Designing a Minibinder for a Glutathione-Dependent Peroxiredoxin

How can a helix cover a patch of methionines, prolines and valines while accommodating the charged and polar groups beside it? Burying nonpolar surface is favorable, but stripping water from a polar group is costly unless a new partner takes its place. This site on a glutathione-dependent peroxiredoxin from the Terrabacteria group poses that problem for a 70-residue helical minibinder.

Target sequence: MIQVGQEIPDVEVIMLGPDGSPMPVRTGSLLGAGRNILFSTPVPFSRGCSQVHLPGYVENAQKLAGGGVSRIACTAVRDPWVMDAFNKAHGSPEVMMIPDGEGDFARALGMDMLGEPGFGCGMISQRYALITEDGVVTSVSVEDEPGIMQTSLCDAVMGRLQDTSWWKPI

Starting binder sequence: SSSRERERKREYKAELFIEWLDHFNRYWRVAREAKAAEEAGDDERAEELREEMEELKAKMDEAIEQMKQI

Backbone model:
């Protein structure tokens, strides 16, 4: 499992381009510069992911930007069309979707797991949030179970970013 | 060499896409800030932000156009 001080893995994922076509892109290019937050919604469109986890980052996107966060990224082991629909339904253009349908990013992070048997989820990721600085992980928060939403929520992540200074770098 | 050329085009298209993403994400953040400035009556700030939005839109459109040529 990824640890503080390690570099974010550089794997290929498929996103949707401006015209809706599949675009291969590398996670190292997406997350390798600046201060970024990466959070995982294990089962997009499930109640917790849709009503709590993703919306929490959307509601606080301006506050995070004020804290110097360049990118707020949401990942899941799902195809790019599901992730696009998920962001349109419950998210915002201010959150970047990183579809991980092949599971390569989750595996490289050590966050892959099997979903609850009998629910038809297949491979999913654990629920987590990371903070990176220039691609180096500075905070790792993994929930005890995918259904638990505590340390990976936006409010908890902002608490770890907490900057009591009135000055904020751009 | 045809395989090598396809790889170079794919890499360049990905670079253009990253540029587009940066402008796209910034555009929407600036848009929300501009709306807040309008609601607060800060017309000078709102105008500055809308000018930035226009610049970002032009950069997004340019990246899209370049991607089409690949």
């Amino acid at each position: 499992m990824i640890q503080v001080g390690q570099e974010i893995p550089d794997v290929e994922v498929i996103m949707l381009g401006p015209d809706g076509s599949p675009m291969p892109v590398r996670t190292g290019s997406l997350l390798g510069a600046g201060r970024n937050i990466l959070f995982s919604t294990p089962v997009p469109f499930s109640r917790g992911c849709s009503q709590v986890h993703l919306p929490g980052y959307v509601e606080n996107a301006q506050k995070l930007a004020g804290g110097g966060v360049s990118r707020i990224a949401c990942t899941a082991v799902r195809d790019p069309w599901v992730m696009d629909a998920f962001n349109k339904a419950h998210g915002s253009p201010e959150v970047m979707m990183i579809p991980d349908g092949e599971g390569d990013f989750a595996r490289a992070l050590g966050m892959d797991m099997l979903g609850e048997p009998g629910f038809g989820c297949g491979m999913i990721s654990q629920r987590y949030a990371l903070i990176t600085e220039d691609g180096v992980v500075t905070s790792v928060s993994v929930e005890d179970e995918p259904g638990i939403m505590q340390t990976s929520l936006c409010d908890a992540v902002m608490g770890r970013l907490q900057d009591t200074s009135w000055w904020k770098p751009i | 060499s045809s395989s090598r050329e396809r790889e170079r085009k794919r890499e360049y298209k990905a670079e253009l896409f990253i540029e587009w993403l940066d402008h796209f994400n910034r555009y929407w953040r600036v848009a929300r800030e501009a709306k807040a400035a309008e609601e607060a009556g800060d017309d000078e700030r709102a105008e500055e932000l809308r000018e930035e939005m226009e610049e970002l839109k032009a950069k997004m459109d340019e990246a899209i156009e370049q991607m089409k040529q690949i």

All structures here, and all verdicts on whether binding improves, declines or holds, come from computation rather than measurement. Each design is made from and compared with the incumbent, the best binder so far. Substitutions are always in the binder.

1. Q: Binder Asn25, on the first helix, only grazes target Arg71 and Pro93. What does Asn25Leu do? A: Predicted affinity rises, and this design becomes the incumbent. The leucine settles against target Arg71, Glu94 and Met96. A nonpolar side chain probably suits the methionine and the carbon stems of the two charged residues better than an amide does.

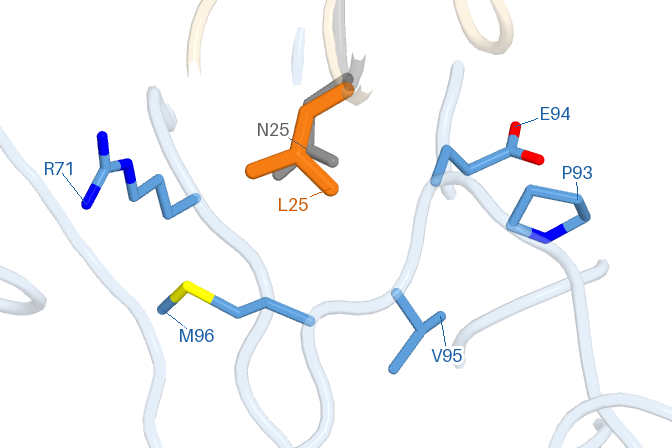
Asn25Leu, with the old side chain in gray, the new one in orange and target Arg71, Pro93, Glu94, Val95 and Met96 in blue. Throughout, dashed lines are the polar contacts of just the one model drawn; the description keeps to bonds found in a majority of the models.

2. Q: Binder Arg32 lies against target Gln62 and forms a salt bridge with target Glu94. What follows from reversing its charge with Arg32Glu? A: The design ranks about the same, and the incumbent stays. The glutamate still meets target Gln62 but puts a like charge near Glu94. Water may screen this spot, so that neither attraction nor repulsion counts for much.

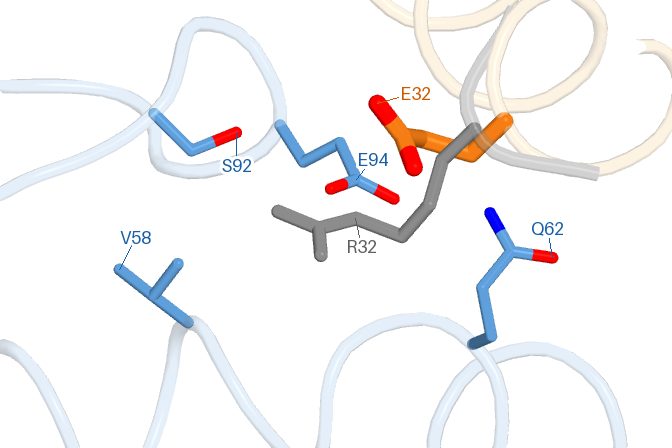
Arg32Glu beside target Val58, Gln62, Ser92 and Glu94.

3. Q: Binder Leu25 rests against target Arg71, Glu94 and Met96. How does its isomer fare in Leu25Ile? A: Predicted binding is essentially unchanged, so leucine remains. Isoleucine only brushes those residues and target Pro93, which suggests that nonpolar character at this size matters more than an exact fit.

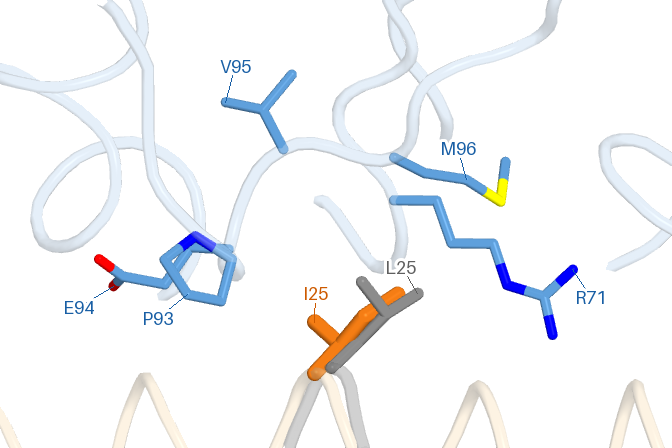
Leu25Ile among target Arg71, Pro93, Glu94 and Met96.

4. Q: Binder Arg29 touches target Ala65 and hydrogen-bonds to the target backbone at Val69 and Ser70. What is the effect of Arg29Ala? A: Predicted affinity holds steady, and the substitution is not kept. Alanine gives up those contacts and just skims target Glu94. The arginine's hydrogen bonds may only repay the cost of desolvating and ordering it.

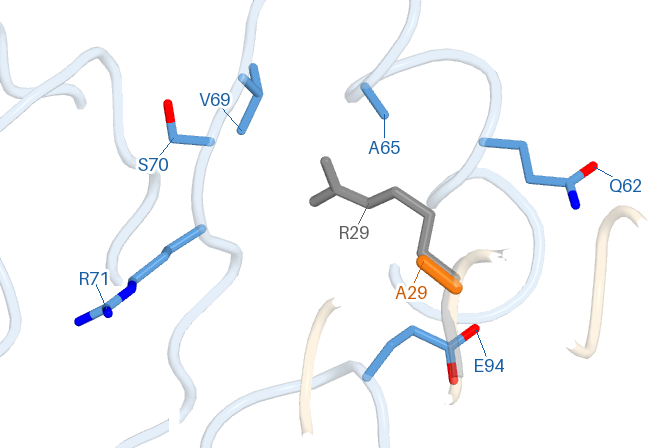
Arg29Ala with target Ala65, Val69, Ser70 and Glu94.

5. Q: What if the same arginine, with its contacts to target Ala65, Val69 and Ser70, is replaced through Arg29Ser? A: This design ranks level with the incumbent, which stays. A backbone hydrogen bond links the new residue to target Gln62. With two small replacements tolerated, the long side chain appears dispensable.

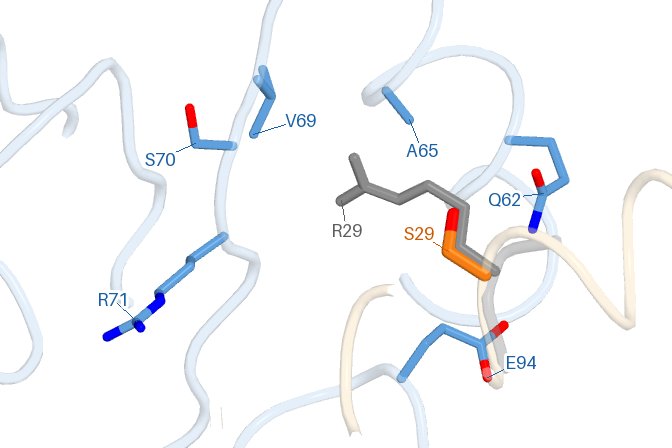
Arg29Ser with target Gln62, Ala65, Val69 and Ser70.

6. Q: Binder Ile64 reaches from the second helix to target Pro18. Does Ile64Val change anything? A: It is expected to bind about equally well, and isoleucine is retained. Valine still reaches the proline, so the extra carbon seems to add little.

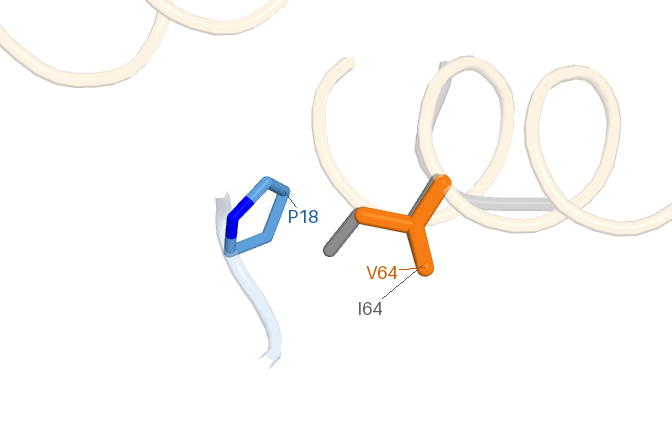
Ile64Val next to target Pro18.

7. Q: Binder Trp20 meets target Pro18 from the first helix. How does Trp20Phe compare? A: The ranking hardly moves, leaving the incumbent in place. Phenylalanine keeps the contact. Aromatic rings generally pair well with proline, and the smaller ring apparently suffices.

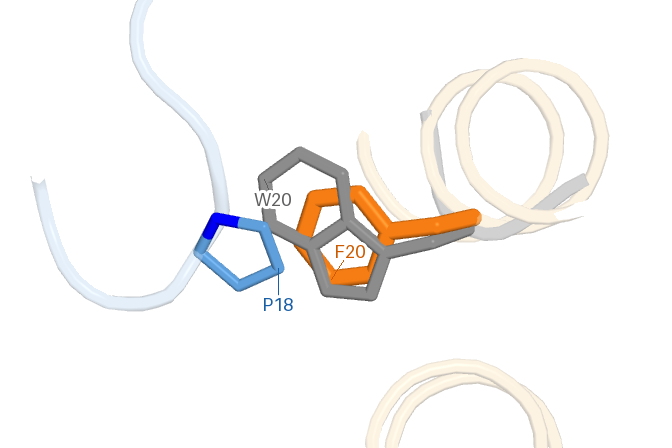
Trp20Phe next to target Pro18.

8. Q: Binder Ile18 sits against target Val25 and Ser29. What happens with Ile18Gly? A: Predicted affinity falls sharply, and the design is dropped. Glycine makes no lasting target contact, and binder Leu21 loses target Met96. The likely causes are lost nonpolar surface and glycine's tendency to loosen a helix.

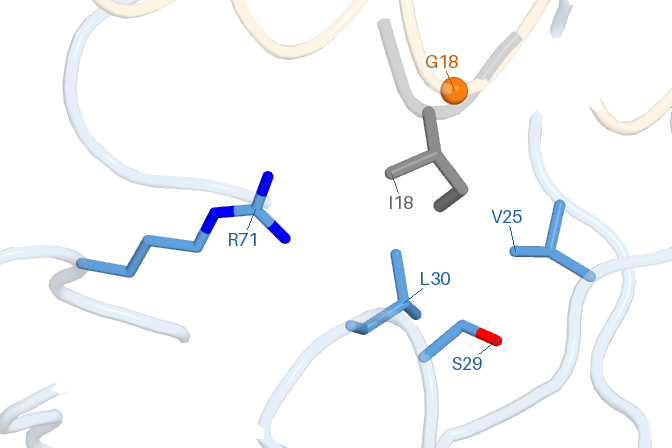
Ile18Gly facing target Val25, Ser29, Leu30 and Arg71.

9. Q: Binder Lys13 touches target Met23, binder Phe17 nestles among target Met15, Gly17, Pro18, Met23 and Val25, and binder Asp22 forms a salt bridge with target Arg71. What comes of Lys13Phe/Phe17Arg/Asp22His? A: The design ranks far worse and is set aside. It cannot be placed reliably on the target, so its contacts are unknown. Putting a charge in the phenylalanine's nonpolar niche is a plausible cause, as is removing the salt bridge's acid, but neither is tested alone.

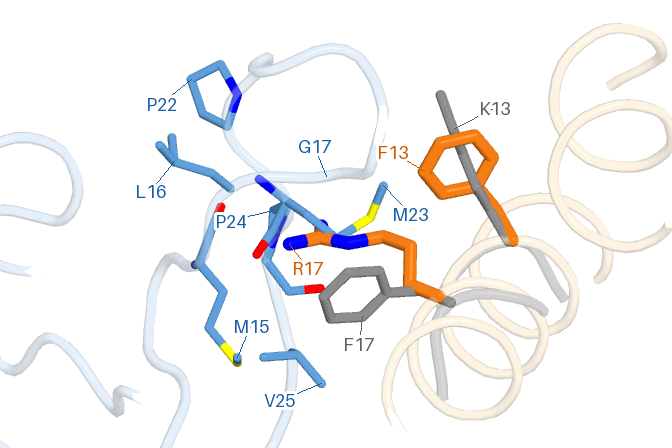
Phe17Arg and Lys13Phe, laid onto the earlier design's pose, near target Met15, Gly17, Met23 and Val25.

10. Q: Binder Lys13 lies along target Met23. What does Lys13Arg bring? A: Predicted binding stays much the same, and lysine is kept. Arginine makes the same contact, probably because both side chains offer the methionine a stretch of hydrocarbon.

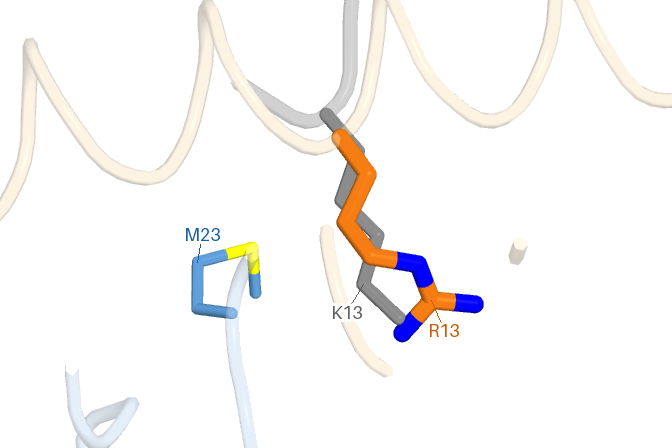
Lys13Arg alongside target Met23.

11. Q: Binder Ile18 contacts target Val25 and Ser29, binder Trp28 covers target Pro93 and Glu94, and binder Ala36 has no consistent partner. How does Ile18Val/Trp28Ala/Ala36Gln fare? A: The combination is predicted to strengthen binding and becomes the incumbent. The valine lightly touches target Val25, Ser29 and Arg71, the alanine still meets target Pro93 and Glu94, and the glutamine hydrogen-bonds to target Gln62. The new bond may help, as may shedding the bulky ring, but the credit cannot be divided.

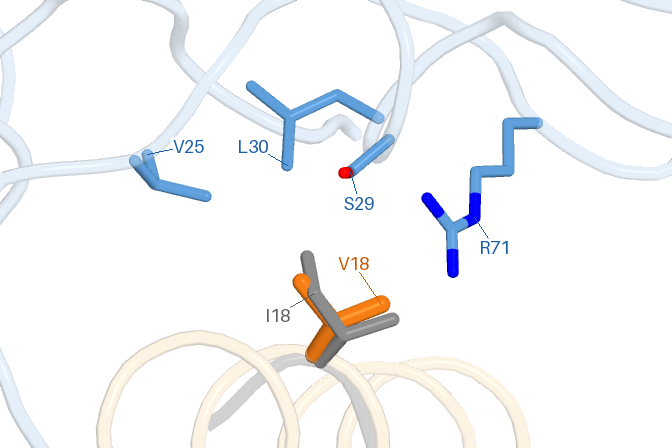
Ile18Val facing target Val25, Ser29, Leu30 and Arg71.

12. Q: Binder Ala14 and Glu33 graze target Pro24 and Gln62 respectively, while binder Asp22 pairs with target Arg71. What does Ala14Trp/Asp22Glu/Glu33Leu do? A: It is expected to be a much weaker binder, and the incumbent stands. No dependable model of the complex emerges, so contacts cannot explain the loss. Tryptophan might crowd the target, or the longer acid might misalign the salt bridge.

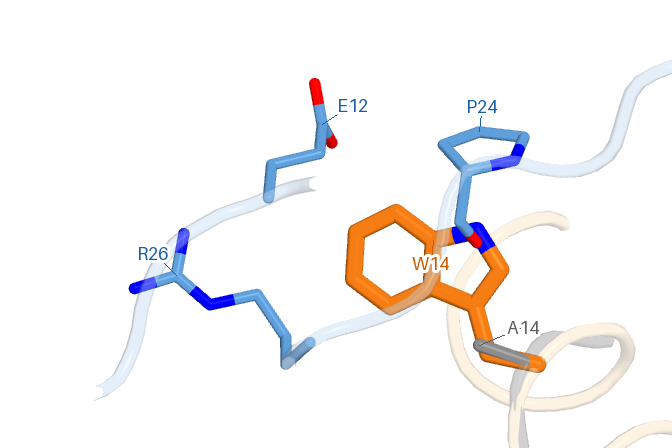
Ala14Trp near target Glu12, Pro24 and Arg26.

13. Q: Binder Glu33 makes only glancing contact with target Gln62. What is the result of Glu33Lys? A: The design ranks about even and is not adopted. Lysine's contact is just as faint, suggesting that charge matters little here. Elsewhere, binder Arg10 gains a salt bridge to target Glu12 without evident benefit.

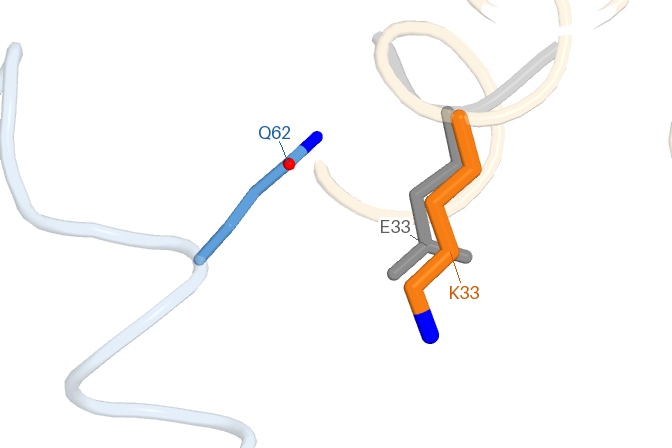
Glu33Lys near target Gln62.

14. Q: Binder Glu48, on the second helix, has no regular contact with the target. Does Glu48Arg matter? A: Predicted affinity is about the same, so the incumbent continues. The bridge from binder Arg10 to target Glu12 appears again, but the new arginine finds no partner and is presumably too distant to contribute.

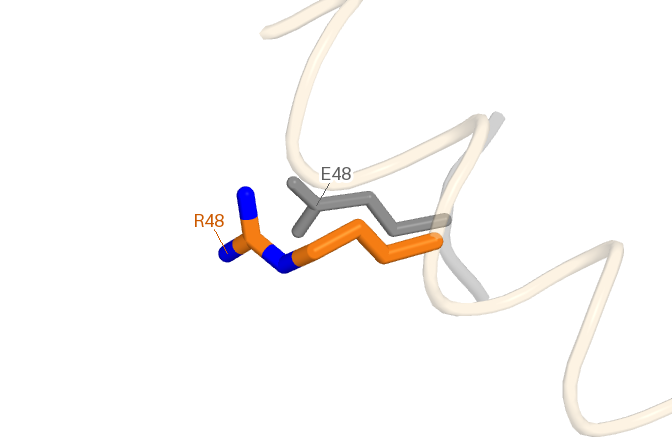
Glu48Arg, with no target residue close enough to be drawn.

15. Q: Binder Trp20 and Ile64 both touch target Pro18, and binder Leu25 lies against target Arg71 and Met96. What follows from Trp20Val/Leu25Met/Ile64Asn? A: The set is predicted to weaken binding greatly and is discarded. Methionine and asparagine keep their predecessors' partners, but valine loses the proline. Binder Arg32 also loses its hydrogen bond to the backbone of target Val58. Poorer nonpolar cover for the proline is a reasonable explanation, though no substitution is isolated.

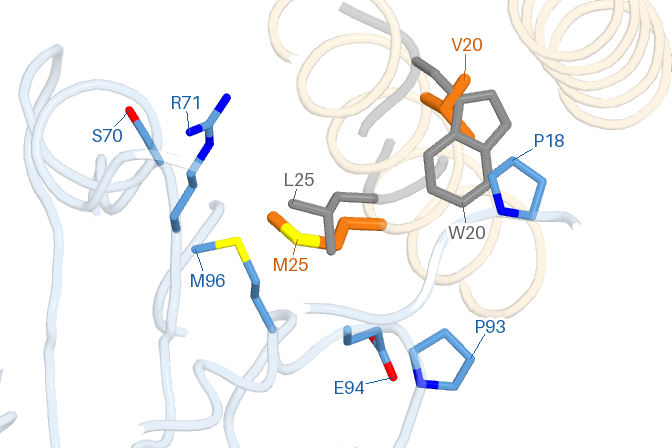
Leu25Met and Trp20Val with target Pro18, Arg71 and Met96.

16. Q: Binder Tyr27 and Gln66 lack stable target contacts, and binder Glu33 skims target Gln62. How does Tyr27Lys/Glu33Lys/Gln66Met compare? A: Expected binding is little altered, and none of the three is carried forward. Binder Lys33 keeps the faint contact while the other two stay unengaged, which probably explains the tolerance.

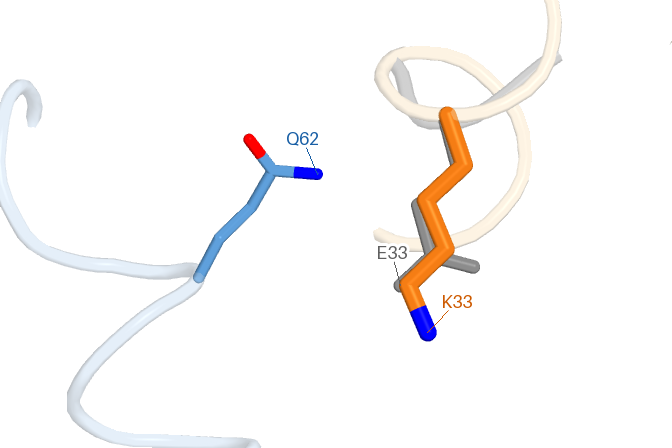
Glu33Lys beside target Gln62.

17. Q: Binder Leu25 sits against target Arg71 and Met96. What does an aromatic ring do there, in Leu25Tyr? A: The design ranks worse, so leucine stays. Tyrosine contacts target Pro93, Glu94 and Met96 but gives up Arg71, and binder Arg32 no longer lies snugly against target Glu94. Since leucine and isoleucine both serve, the larger, polar-tipped ring probably fits this space poorly.

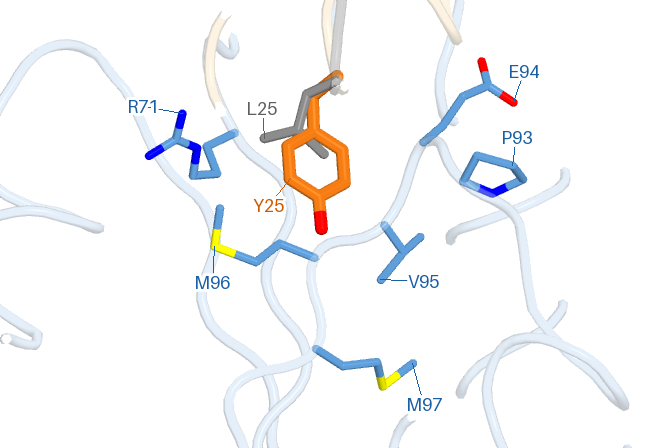
Leu25Tyr among target Arg71, Pro93, Glu94 and Met96.

18. Q: Binder Lys13 touches target Met23, whereas binder Tyr27 and Glu44 have no settled target partners. What does Lys13Arg/Tyr27Lys/Glu44Arg do? A: Predicted affinity scarcely shifts, and the incumbent is retained. Binder Arg13 keeps the methionine contact and the other two make none. Added positive charge at these positions seems to make little difference.

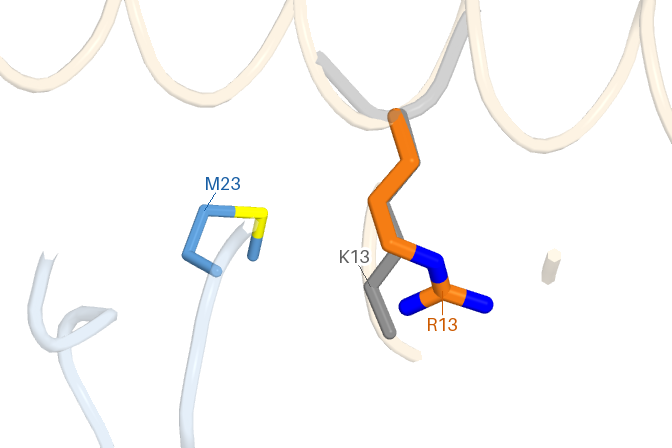
Lys13Arg beside target Met23.

The best binder overall is design 11, which carries Ile18Val/Asn25Leu/Trp28Ala/Ala36Gln relative to the start. It ranks far better than the starting binder, and its interface is predicted with confidence.

Final binder sequence: SSSRERERKREYKAELFVEWLDHFLRYARVAREAKQAEEAGDDERAEELREEMEELKAKMDEAIEQMKQI

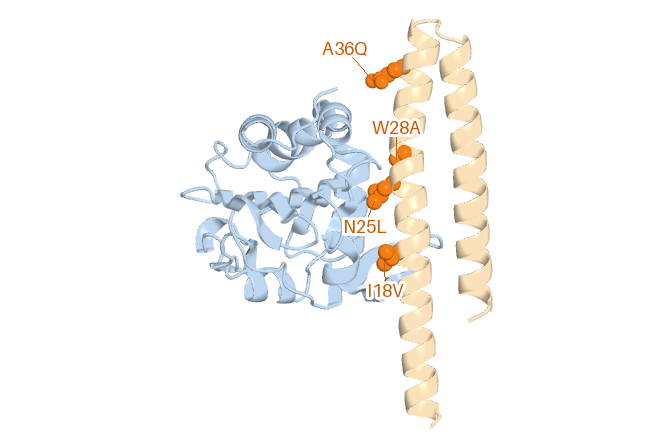
The whole final complex, with the target in pale blue, the binder in pale orange and the side chains that differ from the start as orange spheres.

The predictions favor a nonpolar stripe along the binder's first helix. Binder Phe17 occupies the niche around target Met15, Pro18, Met23 and Val25, while binder Leu21 and Phe24 meet target Met96 and Pro93 respectively. Binder position 25 does best with a medium-sized aliphatic side chain, leucine or isoleucine. Target Pro18 is well served by an aromatic ring at binder position 20 and isoleucine or valine at 64. Binder position 18 appears to need a nonpolar side chain, with valine sufficient in the best design.

Around that stripe, the favored design keeps the salt bridge from binder Asp22 to target Arg71. It also combines a small residue at binder position 28 with a hydrogen bond from binder Gln36 to target Gln62, though none of these features is tested alone. Binder positions 29, 32 and 33 tolerate the single substitutions tried, and charge changes away from the interface bring no predicted gain.

The predictions argue against glycine at binder position 18 and against asparagine or tyrosine at 25. Less certainly, because the evidence comes from combined substitutions, they also disfavor a charge at binder position 17, great bulk at 14, and small or polar replacements for the side chains that cover target Pro18.